Designing a minibinder against a VOC family protein

The surface this binder covers, on a VOC family protein from Actinomycetes, spans several strands, a helix and neighbouring loops, with hydrophobic side chains set among polar ones. The binder has 63 residues and four strands. Every structure and outcome here is a prediction, with no measured affinity behind it.

Target sequence: MRLSHVVLNAPDIDATRVWYETHLGFALSDTLAHPRMGQVMHFMRCNPQHHSMAIARGPHASLHHISFELRGLDEYMYGTGRLLRAGVRMIWGPGRHLAGDNTFSYFMDPHGNTVEYTTELEELDEDAWHPHVYDFSQPEVTDQWGTANPMNELVAKESFNDVDRGVFVAPPV

Starting binder: MRRPIDLDGELSQELTKNGSTLVISARRNDDDGDDRATITIRFTTADGITYTVEDEIPLPRRS

Computed backbone of the complex, before any changes:
């Protein structure tokens, strides 16, 4: 099991995206947009995987979640099942995101972090890749399998976190 | 600030949550002929276990 990606909250995700592109050399992979709310998430990469970081619209700058990669679908499902048998609370999943085409199971760790188990995150041909804008209002965008509960207020609320005391060098906006 | 950065060393951001630490950083490679940086995402759990994603990227030309 290894780190797959991290997700940050920011109130102005365009300003935050530009900062990471300009100063840390991240590239945009895909964007989620809502017909009425506009853009709600940017998926960004620092390696050929579809995303090593994402920036989610939230009420303030904070850590949204940490994602760990497991070795294929069997280990992903076995890991998910192990946490469930241990009484760890699953807040969303199992399912499969459209952007990045990776599986997801979201849990709450003992320290209050939202933790994702994932596998099969798409590896891009960066020379040929063009960012997509996906319609976040479509259920298949968040879960291609349709096996997870609809993303609910609990998932969003648990992932907004309190304001982080970390040091942001850029406008976290 | 849309200009490419001048990385003579390391630029980083750090976030903490309940004893866990996330650091996202860039460091220009030491080779003067190498216009690349190493990007590191490091997460350290409250129990002190560290996980890392790392790769190299080309830098924008210095202004």
């Amino acid at each position: 099991m290894r780190l797959s990606h991290v997700v940050l909250n920011a109130p102005d995700i365009d300003a935050t995206r530009v900062w990471y592109e300009t100063h840390l050399g991240f590239a945009l992979s895909d964007t989620l947009a809502h017909p009425r709310m506009g853009q709600v998430m940017h998926f960004m990469r620092c390696n050929p995987q579809h995303h090593s970081m994402a920036i989610a619209r939230g009420p303030h700058a904070s850590l949204h979640h940490i994602s760990f990669e497991l070795r294929g679908l069997d280990e992903y499902m076995y890991g998910t099942g192990r946490l469930l048998r241990a009484g760890v609370r699953m807040i969303w999943g199992p399912g499969r995101h459209l952007a990045g085409d990776n599986t997801f199971s979201y849990f709450m760790d003992p320290h209050g972090n939202t933790v994702e188990y994932t596998t099969e995150l798409e590896e891009l041909d960066e020379d040929a890749w063009h960012p997509h804008v996906y319609d976040f209002s479509q259920p298949e965008v968040t879960d291609q399998w349709g096996t997870a509960n609809p993303m609910n207020e609990l998932v969003a609320k648990e992932s907004f976190n309190d304001v982080d005391r970390g040091v942001f060098v850029a406008p976290p906006v | 600030m849309r200009r490419p950065i001048d990385l003579d060393g390391e630029l980083s951001q750090e976030l903490t949550k309940n004893g866990s630490t996330l650091v996202i950083s860039a460091r220009r490679n030491d080779d003067d002929g190498d216009d690349r940086a190493t990007i590191t995402i490091r997460f350290t759990t409250a129990d002190g276990i560290t996980y890392t994603v790392e790769d190299e990227i080309p830098l924008p030309r210095r202004s």

Each round swaps binder residues in the parent sequence, the best design so far, and is judged against it.

Round 1. Q: What do p.Ile39Val in strand 3 and p.Asp55Leu in strand 4 do together? A: Predicted affinity falls. In the parent, Ile39 rests against target Leu24, Phe26 and Cys46, and Asp55 against target Asn47. The variant cannot be placed reliably, so its contacts offer no explanation.

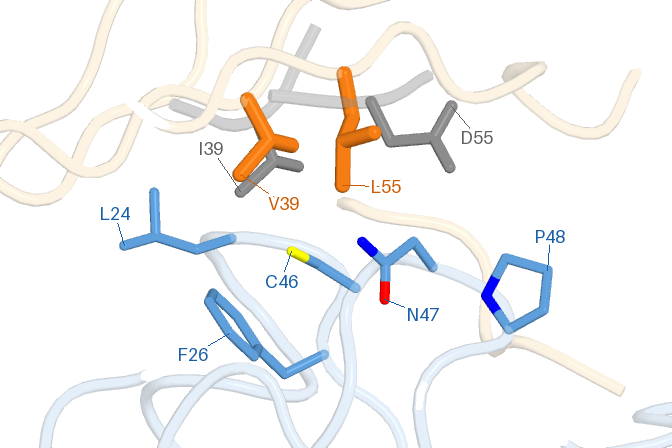
Swaps p.Ile39Val and p.Asp55Leu near target Leu24, Phe26, Cys46 and Asn47, with old side chains gray, new ones orange and target residues blue. These views use one predicted model apiece and draw its polar contacts as dashes; the discussion ignores those that don't recur across predictions.

Round 2. Q: How does p.Val53Ile in strand 4 fare? A: It outperforms the parent in silico and is carried forward. Valine meets only target Leu3, while isoleucine also reaches Ser4 and Ser52. The extra carbon probably fills space while preserving the branched shape that suits a strand. Binder Asn18 also gains a hydrogen bond to target Asn113.

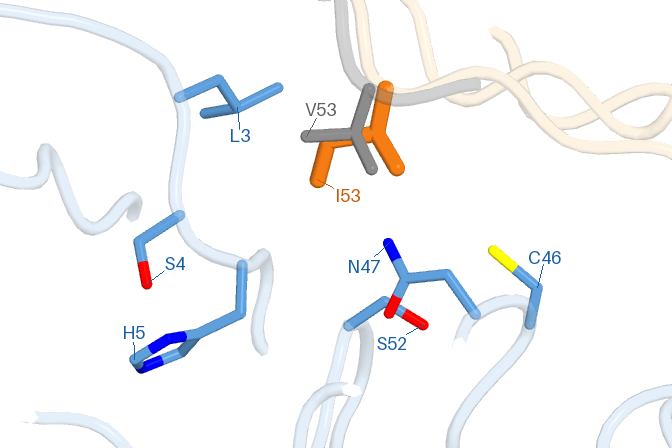
Swap p.Val53Ile beside target Leu3, Ser4 and Ser52.

Round 3. Q: What follows from p.Phe43Ala in strand 3? A: Predicted affinity falls sharply. The phenylalanine ring lies against target Ile66 and Phe68; alanine touches Leu3 and Ile66 but loses Phe68. A methyl group probably leaves this hydrophobic patch underfilled.

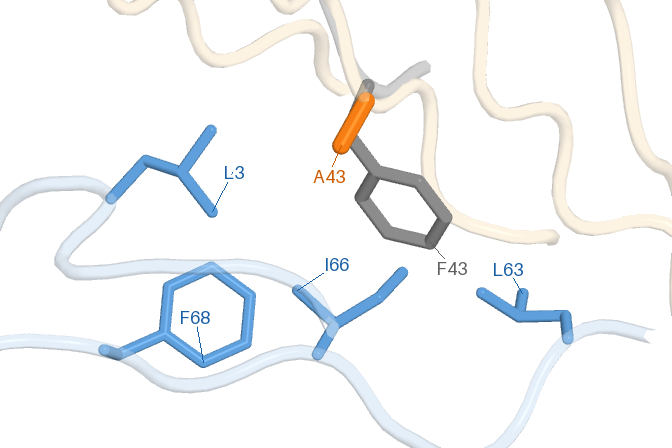
Swap p.Phe43Ala with target Leu3, Ile66 and Phe68.

Round 4. Q: What about p.Ile39Trp with p.Ile53His, on strands 3 and 4? A: The pair is predicted to impair binding severely. Parent Ile39 contacts target Phe26 and Cys46, and Ile53 contacts target Leu3, Ser4 and Ser52. The rings may fit poorly there, but no trustworthy complex emerges to show it.

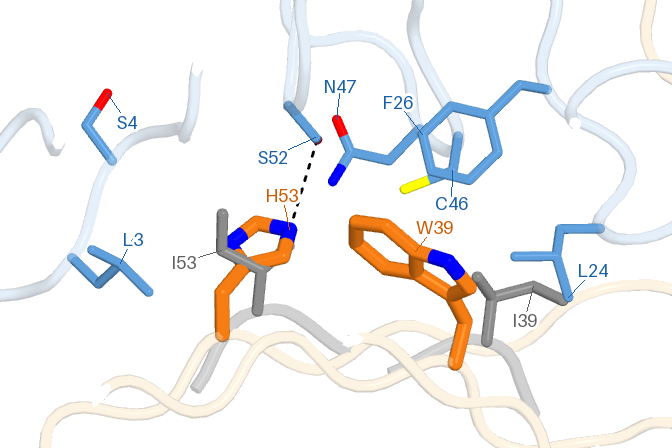
Swaps p.Ile39Trp and p.Ile53His near target Leu3, Phe26, Cys46 and Ser52.

Round 5. Q: What is the effect of p.Arg2Gln in the N-terminal loop? A: The predicted effect is negative. Arginine touches target Cys46 and Asn47, hydrogen-bonds to the Cys46 backbone and forms a salt bridge with Glu126. Glutamine holds no lasting contact, probably because it is shorter and uncharged.

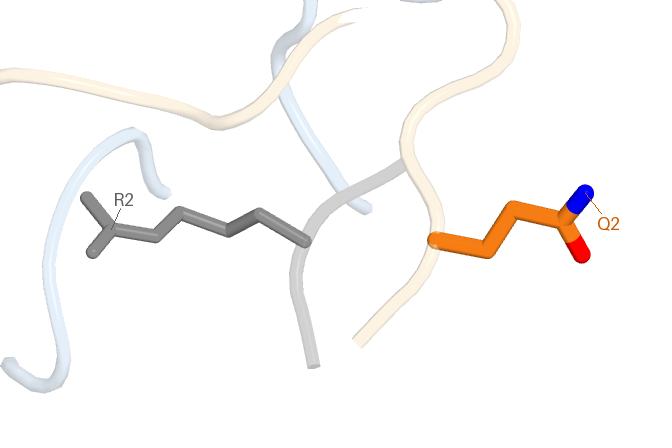
Swap p.Arg2Gln, with the old binder overlaid on the new pose and no target residue close enough to draw.

Round 6. Q: How do p.Ile5Asn in that loop and p.Ile24Leu in strand 2 fare? A: They underperform badly in silico. Binder Ile5 covers target His23 and Leu24, whereas polar asparagine finds no stable partner. Binder position 24 trades target Tyr20 and Phe26 for Met53, and binder Arg2 loses target Cys46 and Asn47. Either swap could be responsible.

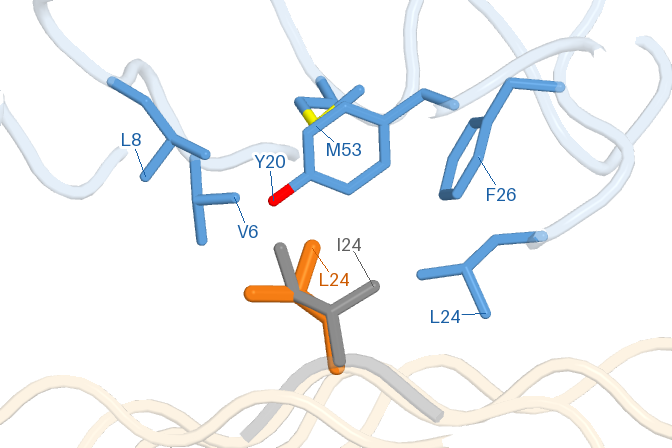
Swap p.Ile24Leu among target Tyr20, Phe26 and Met53.

Round 7. Q: What does p.Gln13Thr do in strand 1? A: Predicted affinity rises, and the swap joins the parent sequence. Threonine keeps glutamine's contact with target Trp19, adds Ala170 and hydrogen-bonds to Tyr20. Its short side chain, bearing both a methyl and a hydroxyl, seems well matched to this partly polar aromatic surface.

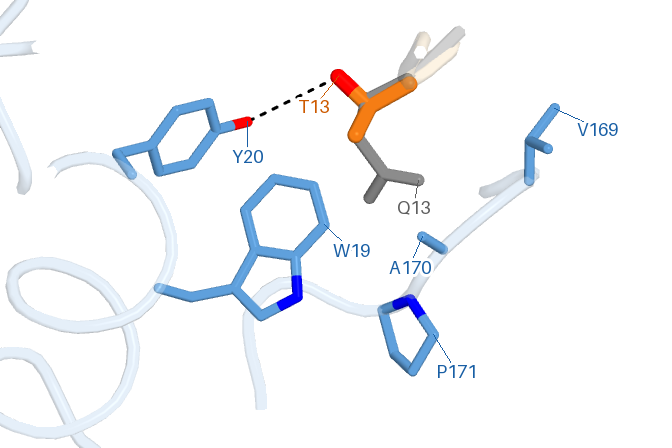
Swap p.Gln13Thr with target Trp19, Tyr20 and Ala170.

Round 8. Q: What comes of p.Tyr51Trp in strand 4? A: It is expected to hurt binding. Tryptophan retains tyrosine's contacts with target Leu3 and Phe68 and adds target Met1 and Arg2. However, binder Leu15, Ile41 and Ile53 lose target Leu63, Cys46 and Ser52, respectively. The larger ring may disturb how the whole sheet sits.

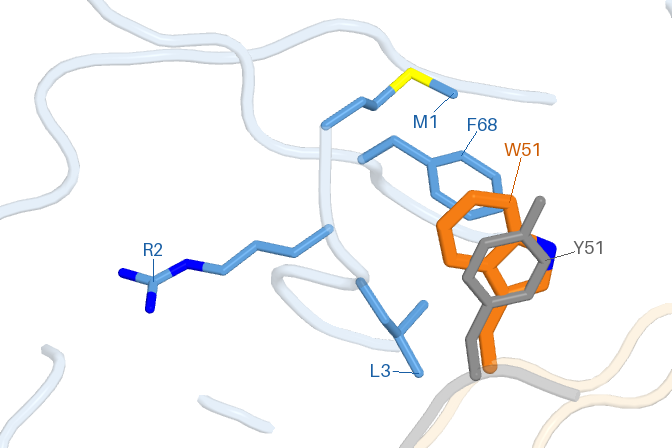
Swap p.Tyr51Trp beside target Met1, Arg2, Leu3 and Phe68.

Round 9. Q: What happens with p.Ile49Arg and p.Asp55Tyr, both in strand 4? A: The pair is predicted to improve binding, and both swaps are kept. Neither residue at binder position 49 engages the target consistently. Aspartate meets only target Asn47, while tyrosine's broad ring spans Cys46, Asn47 and Pro48. Binder Arg2 and Arg3 also gain hydrogen bonds to the target's Gly25 backbone and Thr22, respectively. Tyrosine is a plausible contributor, but its share is not isolated.

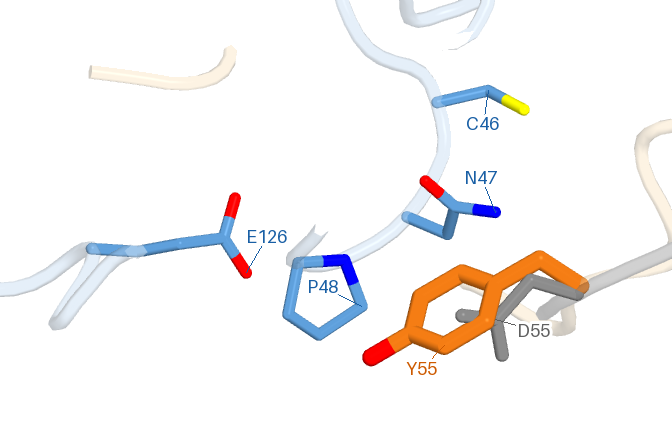
Swap p.Asp55Tyr against target Cys46, Asn47 and Pro48.

Round 10. Q: How does p.Arg3His in the N-terminal loop combine with p.Tyr55Arg in strand 4? A: The predicted effect is strongly negative. Histidine loses Arg3's hydrogen bond to target Thr22 and only grazes His23. Binder Arg55 meets the same target residues as tyrosine, though a flexible, charged chain may cover them less well. The two effects cannot be separated.

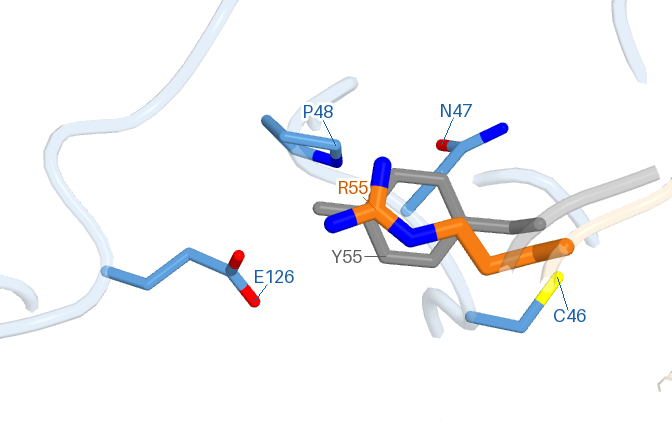
Swap p.Tyr55Arg by target Cys46, Asn47 and Pro48.

Round 11. Q: What do p.Glu14His in strand 1 and p.Ile53Val in strand 4 bring? A: Predicted affinity drops steeply. Binder Glu14 shares a backbone hydrogen bond with target Val169; histidine loses it and merely brushes Val167 and Phe168. Both residues at binder position 53 touch only target Leu3 here. Round 2 favors isoleucine over valine, so both swaps may contribute.

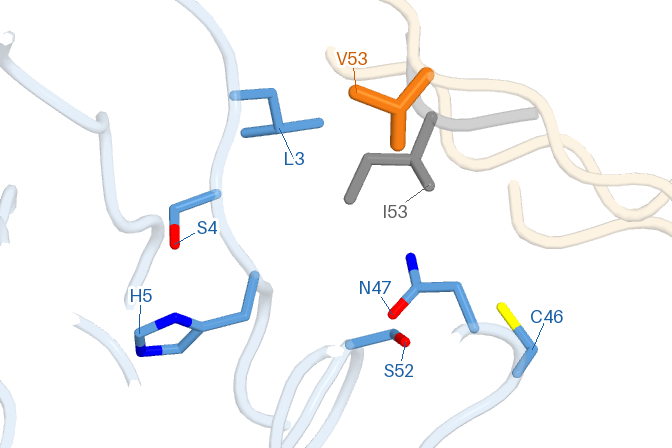
Swap p.Ile53Val near target Leu3, Ser4 and Ser52.

Round 12. Q: How does p.Leu15Lys fare in strand 1? A: It underperforms in silico. Leucine lies against target Ser62 and Leu63. Lysine keeps Ser62, reaches Leu8 and forms a salt bridge with Asp164, but loses Leu63. Binder Arg3 and Thr13 also lose their hydrogen bonds to the target. The new charge pair apparently cannot repay these losses.

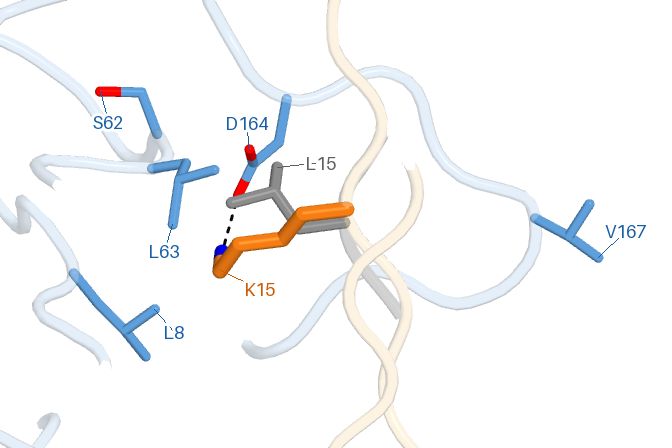
Swap p.Leu15Lys among target Leu8, Ser62, Leu63 and Asp164.

Round 13. Q: What about p.Arg2Ser in the N-terminal loop with p.Ser20Ile in strand 2? A: Together they are expected to hurt binding. Ser2 gives up arginine's hydrogen bonds to the target backbone and its salt bridge with target Glu126, echoing round 5. Ile20 lacks the hydroxyl that bonds to target Asn113 and only skims that residue and Leu63. Either loss could matter.

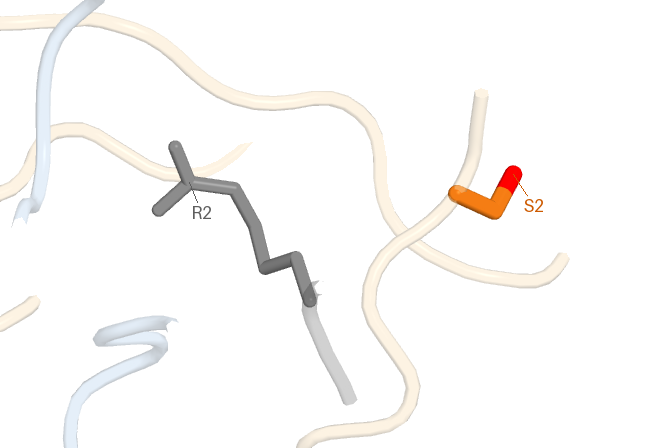
Swap p.Arg2Ser, with the old binder superposed on the new pose and no target residue near enough to show.

Round 14. Q: What does p.Thr16Arg do in strand 1? A: Predicted affinity is essentially unchanged, and the parent stays. Threonine sits at the fringe of target Asp164, Gly166 and Val167. Arginine contacts Gly166 and makes a backbone hydrogen bond with Asp164, but binder Leu15 loses target Ser62, perhaps cancelling any gain.

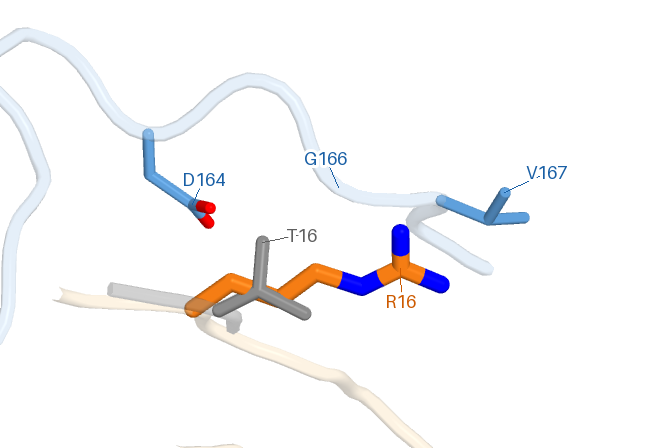
Swap p.Thr16Arg near target Asp164, Gly166 and Val167.

Round 15. Q: And p.Asp30Glu, in the loop after strand 2? A: The predicted effect is neutral, so the swap is not kept. Neither side chain holds on to the target, and the charge is preserved, which probably explains the indifference.

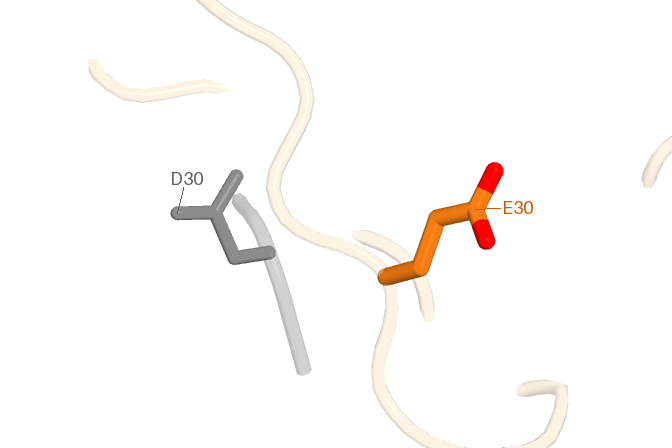
Swap p.Asp30Glu, with the old binder laid over the new pose and no target residue within drawing range.

Round 16. Q: What results from p.Ile53Met in strand 4? A: It is predicted to impair binding greatly. Methionine adds target Ser4 and Ser52 to the parent's Leu3 contact, matching isoleucine's reach in round 2, so these contacts do not explain the result. Binder Arg3, Leu15 and Ile39 each lose a target partner. Perhaps the flexible, unbranched chain supports the strand less well.

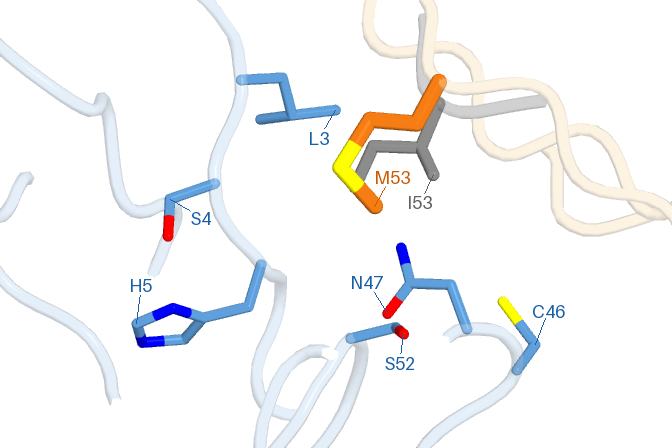
Swap p.Ile53Met beside target Leu3, Ser4 and Ser52.

Round 17. Q: How do p.Met1Trp at the N terminus and p.Tyr55Glu in strand 4 perform? A: They underperform by a wide margin in silico. Binder position 1 remains only loosely in touch with the target. Glu55 keeps target Cys46 and Asn47 and hydrogen-bonds to the latter, but loses Pro48. Removing the ring from the proline may be costly, though tryptophan could share the blame.

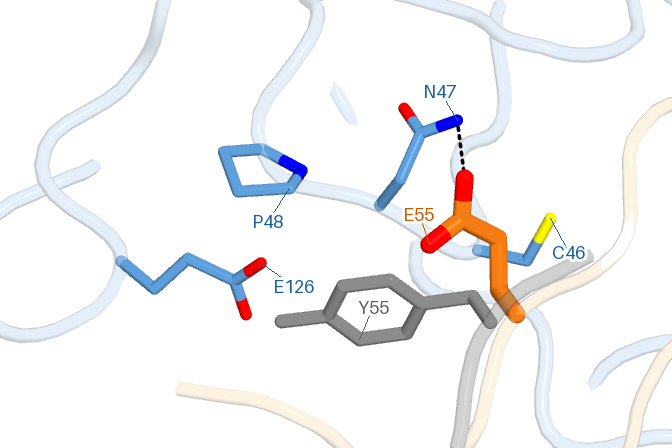
Swap p.Tyr55Glu with target Cys46, Asn47 and Pro48.

Round 18. Q: What is the effect of p.Leu22Phe in strand 2? A: Predicted affinity falls a long way. Leucine sits against target Val6, and the variant has no dependable placement. The rigid ring may be too bulky here, although no new contacts are available to confirm that.

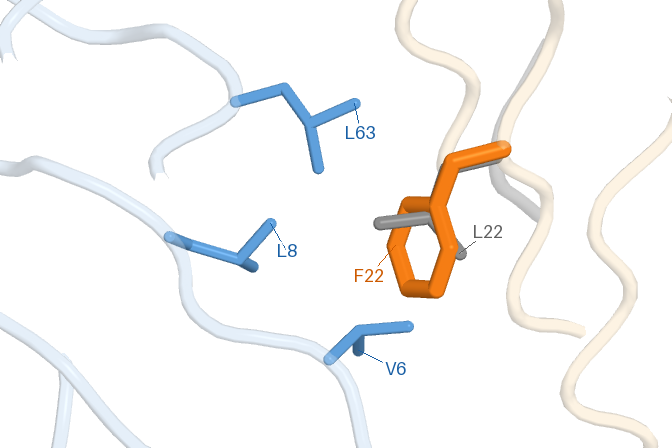
Swap p.Leu22Phe near target Val6, Leu8 and Leu63.

Round 19. Q: What do p.Leu11Met in strand 1 and p.Ile41Met in strand 3 do? A: They are expected to hurt binding severely. Parent Leu11 nestles among target Trp19, His23, Leu24 and Pro171, and Ile41 among target Val6, Phe26 and Ser52. The variant's position is uncertain, and neither swap is isolated. Hydrophobicity is preserved, so shape may be the issue.

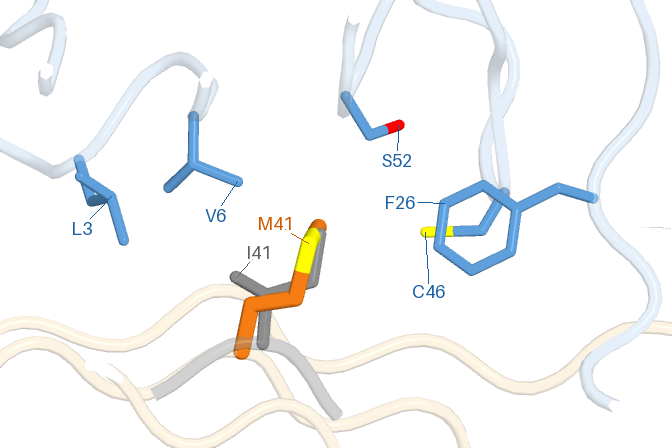
Swap p.Ile41Met among target Val6, Phe26 and Ser52.

The best design overall is the one from round 9, carrying p.Gln13Thr, p.Ile49Arg, p.Val53Ile and p.Asp55Tyr. It far outperforms the start in silico, and its interface is predicted with confidence.

Final binder: MRRPIDLDGELSTELTKNGSTLVISARRNDDDGDDRATITIRFTTADGRTYTIEYEIPLPRRS

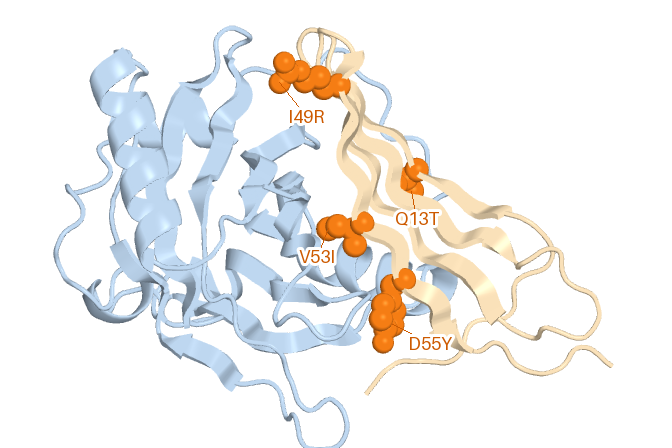
The whole final complex, with the target pale blue, the binder pale orange and side chains that differ from the start as orange spheres.

What does this target want from a binder? The predictions favor a closely fitted hydrophobic face: binder Leu22 against target Val6, Phe43 against target Ile66, and Tyr51 and Ile53 over target Leu3. They also favor hydrophobic Leu15 by target Leu63, a small hydroxyl-bearing Thr13 by target Tyr20, and long, positive Arg2 reaching target Glu126.

Evidence is less direct where swaps come in pairs. It supports branched aliphatic side chains at binder positions 5, 11, 24, 39 and 41, an aromatic ring at 55 over target Pro48, and the hydrogen bonds of binder Arg3, Glu14 and Ser20. Binder positions 16 and 30 tolerate the swaps tried.

The predictions argue against shrinking binder Phe43, enlarging Leu22 or Tyr51, putting lysine at 15 or methionine at 53, and removing Arg2. Added contacts are not enough when the surrounding fit suffers.